Student: A tryptophan sits on a strand of this bacterial acyl-CoA hydrolase, at a site shared with loops and helices. What suits a nanobody there?

Target: MDQQSSDQAGQSASSKPLQVESKYVRETRCFKTSRVFPTDVNNHNTLFGGKLMSYIDDIASITASKLCRVDTVTASTDSVDFLYPINPTDSVTLESFVTWTGRSSMEIFVKVIREDLKTGEKRIAATAFLTFVAIGEDNHKVQVPTVIPETEEEKKLHETAPSRAAMRRQRREESKEFADYLTTEYPWE

Starting nanobody: DVQLVESGGGLVQPGGSLRLSCAASGFIRDIGAMGWFRQAPGKEREFIGGIDVRLDITYYAVSVKGRFTISRDNSKNTLYLQMNSLRPEDTAVYYCAASRYNIGADDDENDYWGQGTLVTVSS

Co-folded model of the target and the binder:
């Protein structure tokens, strides 16, 4: 290994250049496989959407922690698309990884794959994008590492992420204006 | 401090091509990413594409992928946006931005901005 960077960014009179830590997307990848139990299904004998959303948030929080190694909070559930029903005869596998980062924010993609345990047939049953924010011990935002995509799926998700972030910002601004019409008073007050 | 100066804007016919340049000067060692944004009249600013200078990874918005190409000349600290197959909907003020971290969609996430250069696509 060549140590030509031994100049230490001009130690005599200047500070070192700012270095932003990076990690591979694969370092943030998490999996969870679960069965579908009778108490978790709705009247149509499919997995409750609320239960699935809980699974999605849980695994995404672990992915966030793998990237930044500090406490995180869910900033938004940006989208959840339910594409195929999940039946009691199925298992579900969630796959979670960071697609892209801002300064303190992480975009996390969750892919939900259902498998028919009798036939082995798999389908993507749901996808989700969530945004988590890294916070320090004093509840301040902290910088997170960037991520390096490797697979074609990771690259496509990575390269399209800034456009998704812009759409999230626009929606949040519109929501703030809408909130001016909302009341905390109940109708009987 | 870092200064960004865009050039290359102008009037072009639909289907035409145009190349924008963004020259970076000043204390540029801390720049980790550079990119292009545009704002059409009456619309929100839109991320076009960018480059992670440290990882040499390029990004493109879906709206321009395949038509626009981002490249960089490290010796001149210049970012280029090659725009091909231009459409009237590409009419906008185009801005160069730079960040010490990553190119963000939010203004507060990008540390430096150019003044913008107007591109008009019209017959």
């Amino acid at each position: 290994m060549d140590q030509q960077s031994s100049d230490q960014a001009g130690q005599s009179a200047s500070s070192k250049p700012l270095q932003v830590e990076s990690k591979y997307v694969r370092e943030t990848r998490c999996f969870k496989t679960s069965r579908v139990f009778p108490t978790d299904v709705n009247n149509h004998n499919t997995l409750f959407g609320g239960k699935l959303m809980s699974y999605i948030d849980d695994i995404a929080s672990i992915t966030a922690s793998k990237l930044c190694r500090v406490d995180t909070v869910t900033a938004s559930t940006d989208s959840v698309d339910f594409l195929y029903p999940i039946n009691p005869t199925d298992s579900v596998t969630l796959e979670s990884f960071v697609t892209w980062t801002g300064r303190s924010s992480m975009e996390i993609f969750v892919k939900v794959i259902r498998e028919d345990l009798k036939t082995g047939e798999k389908r993507i049953a749901a996808t989700a994008f969530l945004t988590f924010v890294a916070i320090g011990e004093d509840n301040h935002k902290v910088q997170v590492p960037t991520v390096i995509p490797e697979t074609e799926e990771e690259k496509k998700l990575h390269e399209t992420a800034p456009s998704r972030a812009a759409m999230r910002r626009q929606r949040r601004e519109e929501s703030k204006e809408f909130a001016d019409y909302l009341t905390t008073e109940y109708p009987w007050e | 401090d870092v200064q960004l100066v865009e050039s290359g804007g102008g009037l072009v016919q639909p289907g035409g091509s145009l190349r924008l340049s963004c020259a970076a000067s000043g204390f540029i060692r801390d720049i980790g990413a550079m990119g292009w944004f545009r704002q059409a009249p009456g619309k929100e600013r839109e991320f076009i594409g960018g480059i992670d200078v440290r990882l040499d990874i390029t990004y493109y918005a879906v709206s321009v992928k395949g038509r626009f190409t981002i490249s960089r000349d490290n010796s001149k600290n210049t970012l280029y946006l090659q725009m091909n197959s231009l459409r009237p909907e590409d009419t906008a003020v185009y801005y160069c931005a730079a960040s010490r971290y990553n190119i963000g969609a939010d203004d507060d996430e990008n540390d430096y901005w150019g003044q913008g250069t107007l591109v008009t696509v019209s017959s």

Tutor: Every structure and binding outcome here is computed rather than measured. Numbering runs sequentially along each chain, without an antibody scheme, and all mutations are in the binder.

Student: Does Asn102 to Ser, in CDR3, make a stronger binder?

Tutor: No, it is predicted to bind about as well, so the start remains the working design. Both residues hydrogen-bond to the backbone of target Thr101. The pose shifts, bringing serine against target Trp100, and binder Asp106 switches its salt bridge from target Arg169 to Arg168.

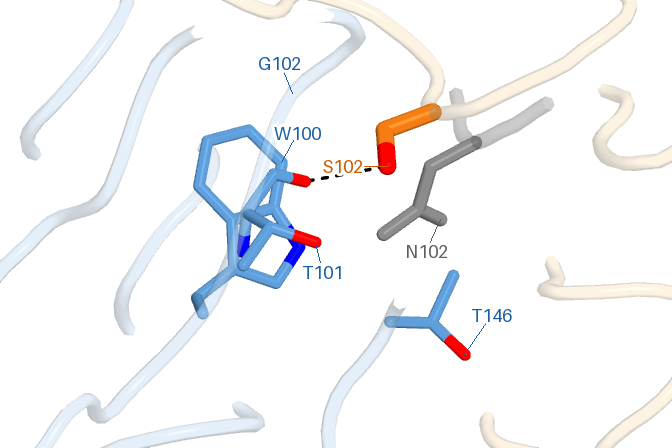
Asn102 to Ser, with the old side chain gray, the new one orange, and target residues including Trp100 and Thr101 blue. Dashes in these pictures mark polar contacts in a single prediction; some don't hold up in repeat predictions, and the text doesn't count them.

Student: Is the candidate with Arg29 to Ser and Gly104 to Lys a poorer binder?

Tutor: Yes, far poorer in the prediction, with no reliable placement. Arg29 in CDR1 has no steady contact, while Gly104 in CDR3 grazes target Trp100. Lysine may not fit there, but neither mutation is tested alone.

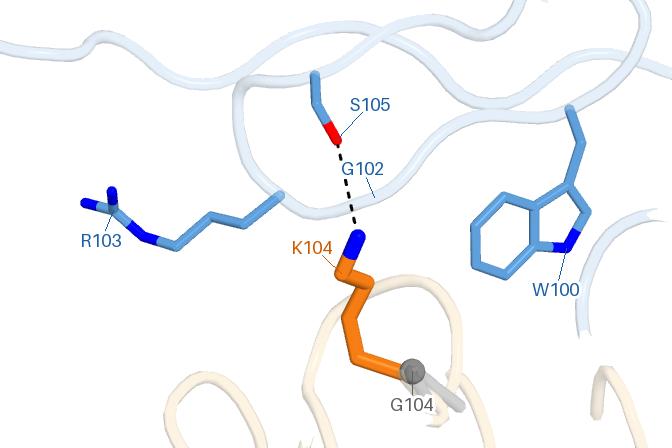
Gly104 to Lys, with target Trp100, Gly102 and Arg103.

Student: Should Asp106 to Asn with Asp108 to Pro, both in CDR3, be avoided?

Tutor: Yes, predicted binding drops, and the pose becomes uncertain. Asp106 has a salt bridge to target Arg169, and Asp108 lightly touches target Arg103. Removing negative charges near arginines could hurt, as could proline's rigid backbone.

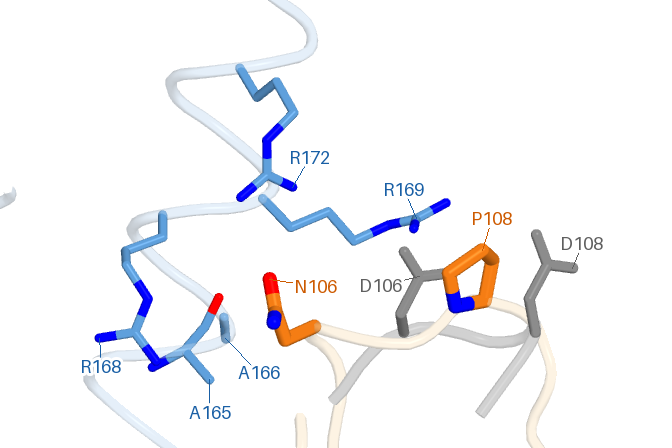
Asp106 to Asn and Asp108 to Pro, with target Arg168, Arg169 and Arg172.

Student: How does Tyr101 to Arg rank against the working design?

Tutor: Far above it in predicted binding, so it is carried forward. This CDR3 tyrosine rests against target Val20, Arg103 and Gln143. Arginine lies along target Gln143 and Thr146 and hydrogen-bonds to the backbones of Gly102 and Val144. Its long reach and multiple donors probably suit those loops' carbonyls.

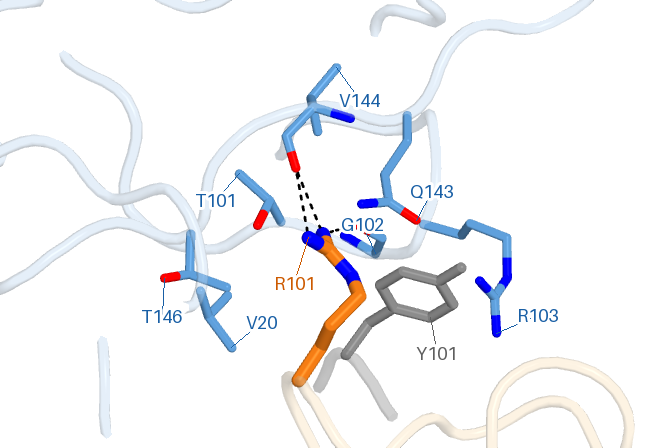
Tyr101 to Arg, with target Gly102, Gln143, Val144 and Thr146.

Student: Suppose I say Asn102 to Met with Ile103 to Phe impairs recognition. True?

Tutor: True, modelled recognition suffers greatly, and no dependable pose emerges. Asn102 contacts target Trp100 and bonds to the Thr101 backbone, while Ile103 only brushes the tryptophan. Methionine's side chain cannot donate that bond, and phenylalanine may crowd the loop; either could be responsible.

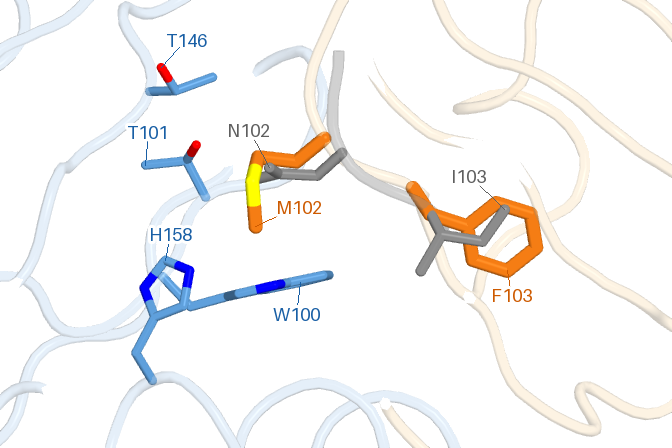
Asn102 to Met and Ile103 to Phe, with target Trp100 and Thr101.

Student: Does Leu55 to Ile, in CDR2, leave binding unaffected?

Tutor: No, predicted binding falls sharply. Leucine skims target Ile148 and Pro149. Isoleucine settles against Pro149, but binder Tyr59 loses its hydrogen bond and packing with target His158. The cost may therefore lie in disturbing that neighbor.

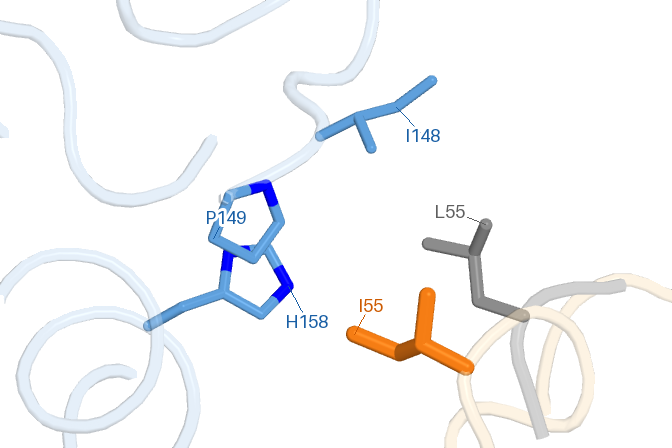
Leu55 to Ile, with target Ile148, Pro149 and His158.

Student: Is the candidate with Tyr59 to Ser in CDR2 and Ala105 to Val in CDR3 stronger?

Tutor: Yes, it is predicted to be stronger and becomes the working design. Tyrosine touches target Trp100, His158, Glu159 and Pro162; serine keeps only Pro162. Valine, like alanine, meets target Ala165 and Ala166, and binder Leu55 now leans on target Pro149. Valine may cover the alanines better, but the contacts don't clearly explain the gain, and neither mutation earns separate credit.

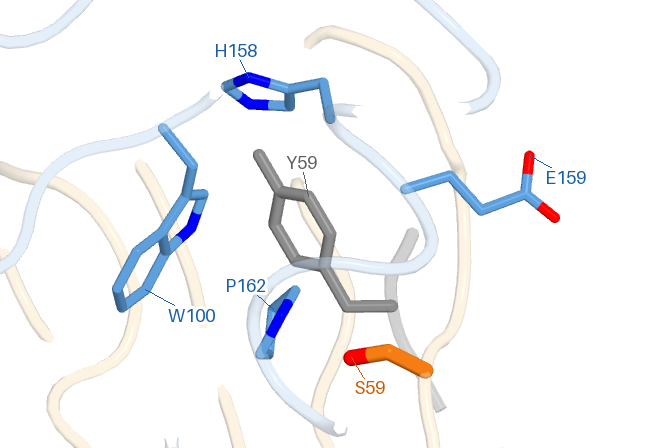
Tyr59 to Ser, with target Trp100, His158, Glu159 and Pro162.

Student: Does Asn102 to Asp give a poorer binder?

Tutor: Yes, a far poorer one by prediction. Contact with target Trp100 survives, but the bond to the Thr101 backbone disappears. Asparagine and serine side chains can donate hydrogen bonds, whereas aspartate and methionine cannot, suggesting this position needs a donor.

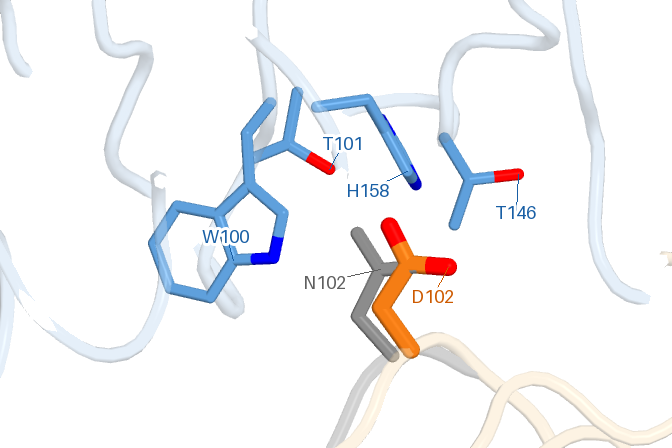
Asn102 to Asp, with target Trp100 and Thr101.

Student: Should I avoid Asp52 to Ser with Ser59 to Asp, in CDR2?

Tutor: Yes, computed binding declines. Position 52 loses its faint touch on target His158. Asp59 keeps target Pro162, adds Thr160 and hydrogen-bonds to Ser163, so added contacts need not mean improvement. A negative charge near target Glu159 might be costly, though either mutation could matter.

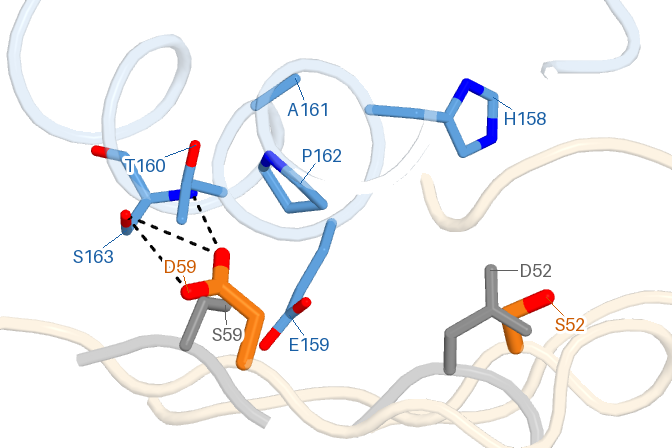
Ser59 to Asp and Asp52 to Ser, with target His158, Glu159, Pro162 and Ser163.

Student: Where does Arg54 to Val with Ile103 to Gly rank?

Tutor: Far below the working design in the predictions, without a trustworthy pose. Arg54 in CDR2 has no stable contact at this stage, while Ile103 rests on target Pro162. Glycine removes that side chain and may loosen CDR3, but its effect isn't isolated.

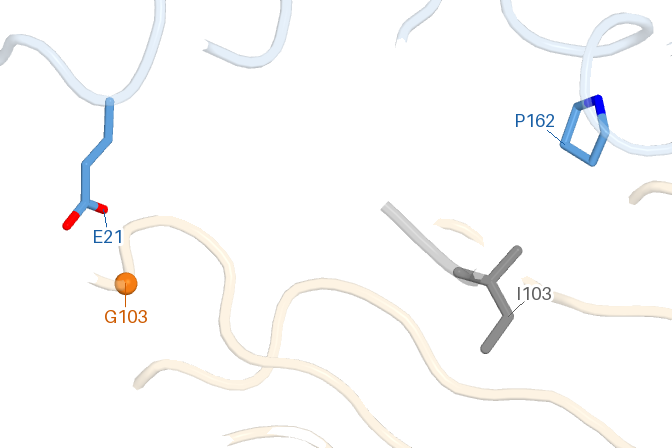
Ile103 to Gly, overlaid on the earlier design's pose, with target Glu21 and Pro162.

Student: Val53 to Phe with Leu55 to Ile, both in CDR2, impairs recognition. True?

Tutor: Not true; predicted recognition improves, and both join the working design. Position 53 has no steady contact before or after. Position 55 extends from target Pro149 to Ile148 and His158 as well. Binder Ile57 gains target Lys155 and His158, and binder Ser59 bonds to the target's Glu159 backbone. Since Ile55 alone fares badly in the earlier design, its effect seems to depend on Phe53, the Ser59 and Val105 pair, or both.

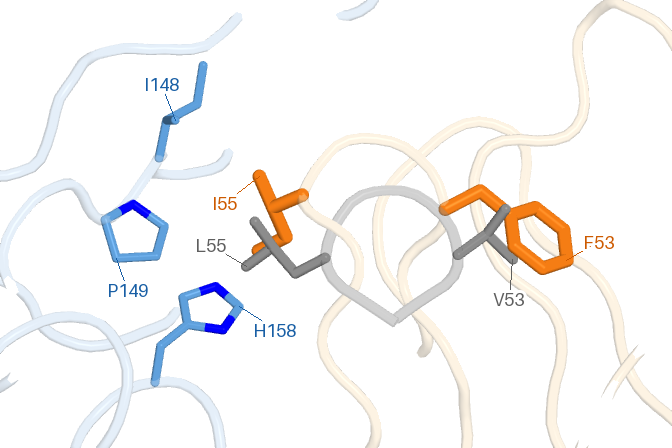
Leu55 to Ile and Val53 to Phe, with target Ile148, Pro149 and His158.

Student: Is binding unaffected by Asp30 to Ser in CDR1 with Arg100 to Ser in CDR3?

Tutor: Yes, it is expected to be essentially unchanged, and neither is kept. Both positions lose touch with target Leu18, but the pose shifts and binder Phe27 and Arg29 meet that leucine instead, perhaps compensating.

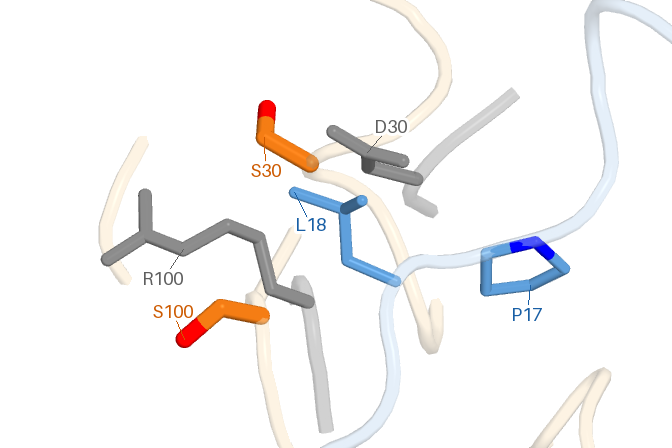
Arg100 to Ser and Asp30 to Ser, with target Pro17 and Leu18.

Student: Does Asp52 to Ser with Ser59 to Lys bind more strongly?

Tutor: No, it is predicted to be much weaker, with no settled pose. Ser59 fits against target Glu159 and Pro162, where lysine may be awkward. However, both charged replacements come with Ser52, so losing Asp52, which just reaches target His158, could be the shared problem.

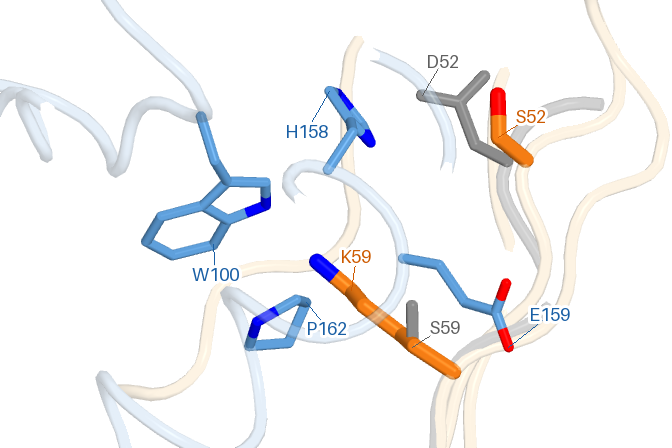
Ser59 to Lys and Asp52 to Ser, overlaid on the earlier design's pose, with target His158, Glu159 and Pro162.

Student: Is the candidate with Asp30 to Ser and Ile55 to Val poorer?

Tutor: No, it is modelled as equivalent, and the working design stays. Position 30 still grazes target Leu18. Valine gives up target His158 but keeps Ile148 and Pro149, which apparently suffices here.

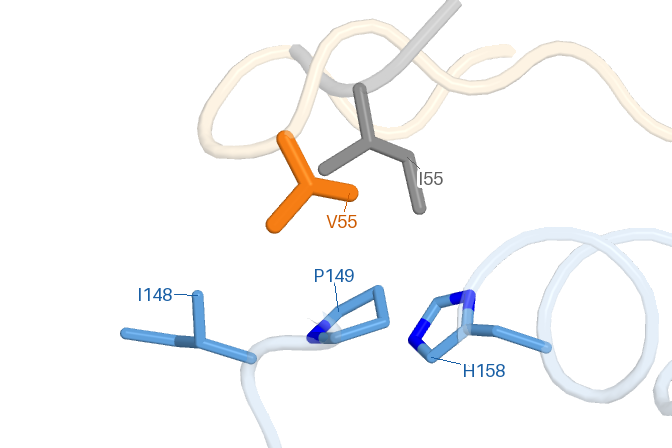
Ile55 to Val, with target Ile148, Pro149 and His158.

Student: Should Arg100 to Asn with Asp107 to Gly, in CDR3, be avoided?

Tutor: Not necessarily; the pair is predicted to be neutral, and isn't adopted. Position 100 trades packing against target Leu18 for a light touch on Val20, while position 107 has no steady partner either way. Both side chains seem peripheral.

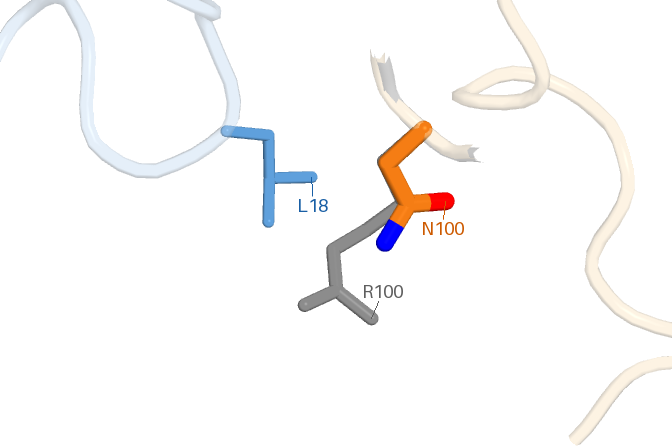
Arg100 to Asn, with target Leu18.

Student: Which candidate ranks best overall?

Tutor: The one carrying Val53 to Phe, Leu55 to Ile, Tyr59 to Ser, Tyr101 to Arg and Ala105 to Val. It is predicted to bind far better than the start, with a confidently modelled interface.

Its sequence: DVQLVESGGGLVQPGGSLRLSCAASGFIRDIGAMGWFRQAPGKEREFIGGIDFRIDITSYAVSVKGRFTISRDNSKNTLYLQMNSLRPEDTAVYYCAASRRNIGVDDDENDYWGQGTLVTVSS

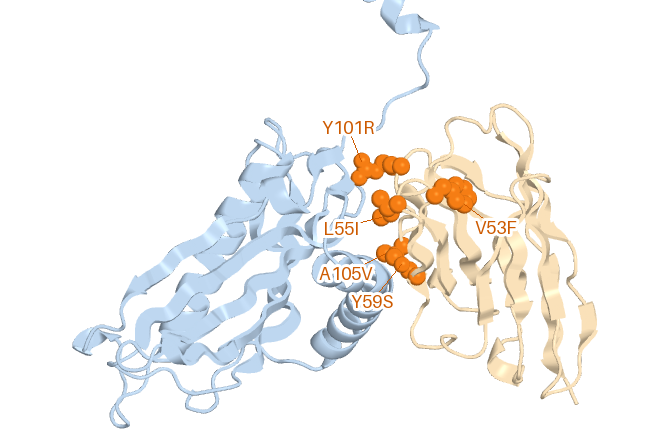
The whole final complex, target pale blue and binder pale orange, with side chains that differ from the start as orange spheres.

Student: So what does this target want from a binder?

Tutor: In CDR3, the predictions favor arginine at 101, reaching the backbones of target Gly102 and Val144, and a small hydrogen-bond donor at 102 for target Thr101. Single mutations support both. Less directly, they favor a compact hydrophobic residue at 105 against target Trp100, Pro162 and Ala165, and aspartate at 106 facing target Arg169.

In CDR2, they favor isoleucine or valine at 55 against target Ile148 and Pro149, when accompanied by binder Phe53, Ser59 and Val105. Binder Ile57 and Ser59 cover the target's helical surface around Glu159. Binder positions 30, 100 and 107 appear tolerant.

The predictions argue against aspartate at 102. From paired mutations only, they also discourage methionine there, glycine or phenylalanine at 103, lysine at 104, removing the acids at 106 and 108, and a charge at 59 combined with losing Asp52.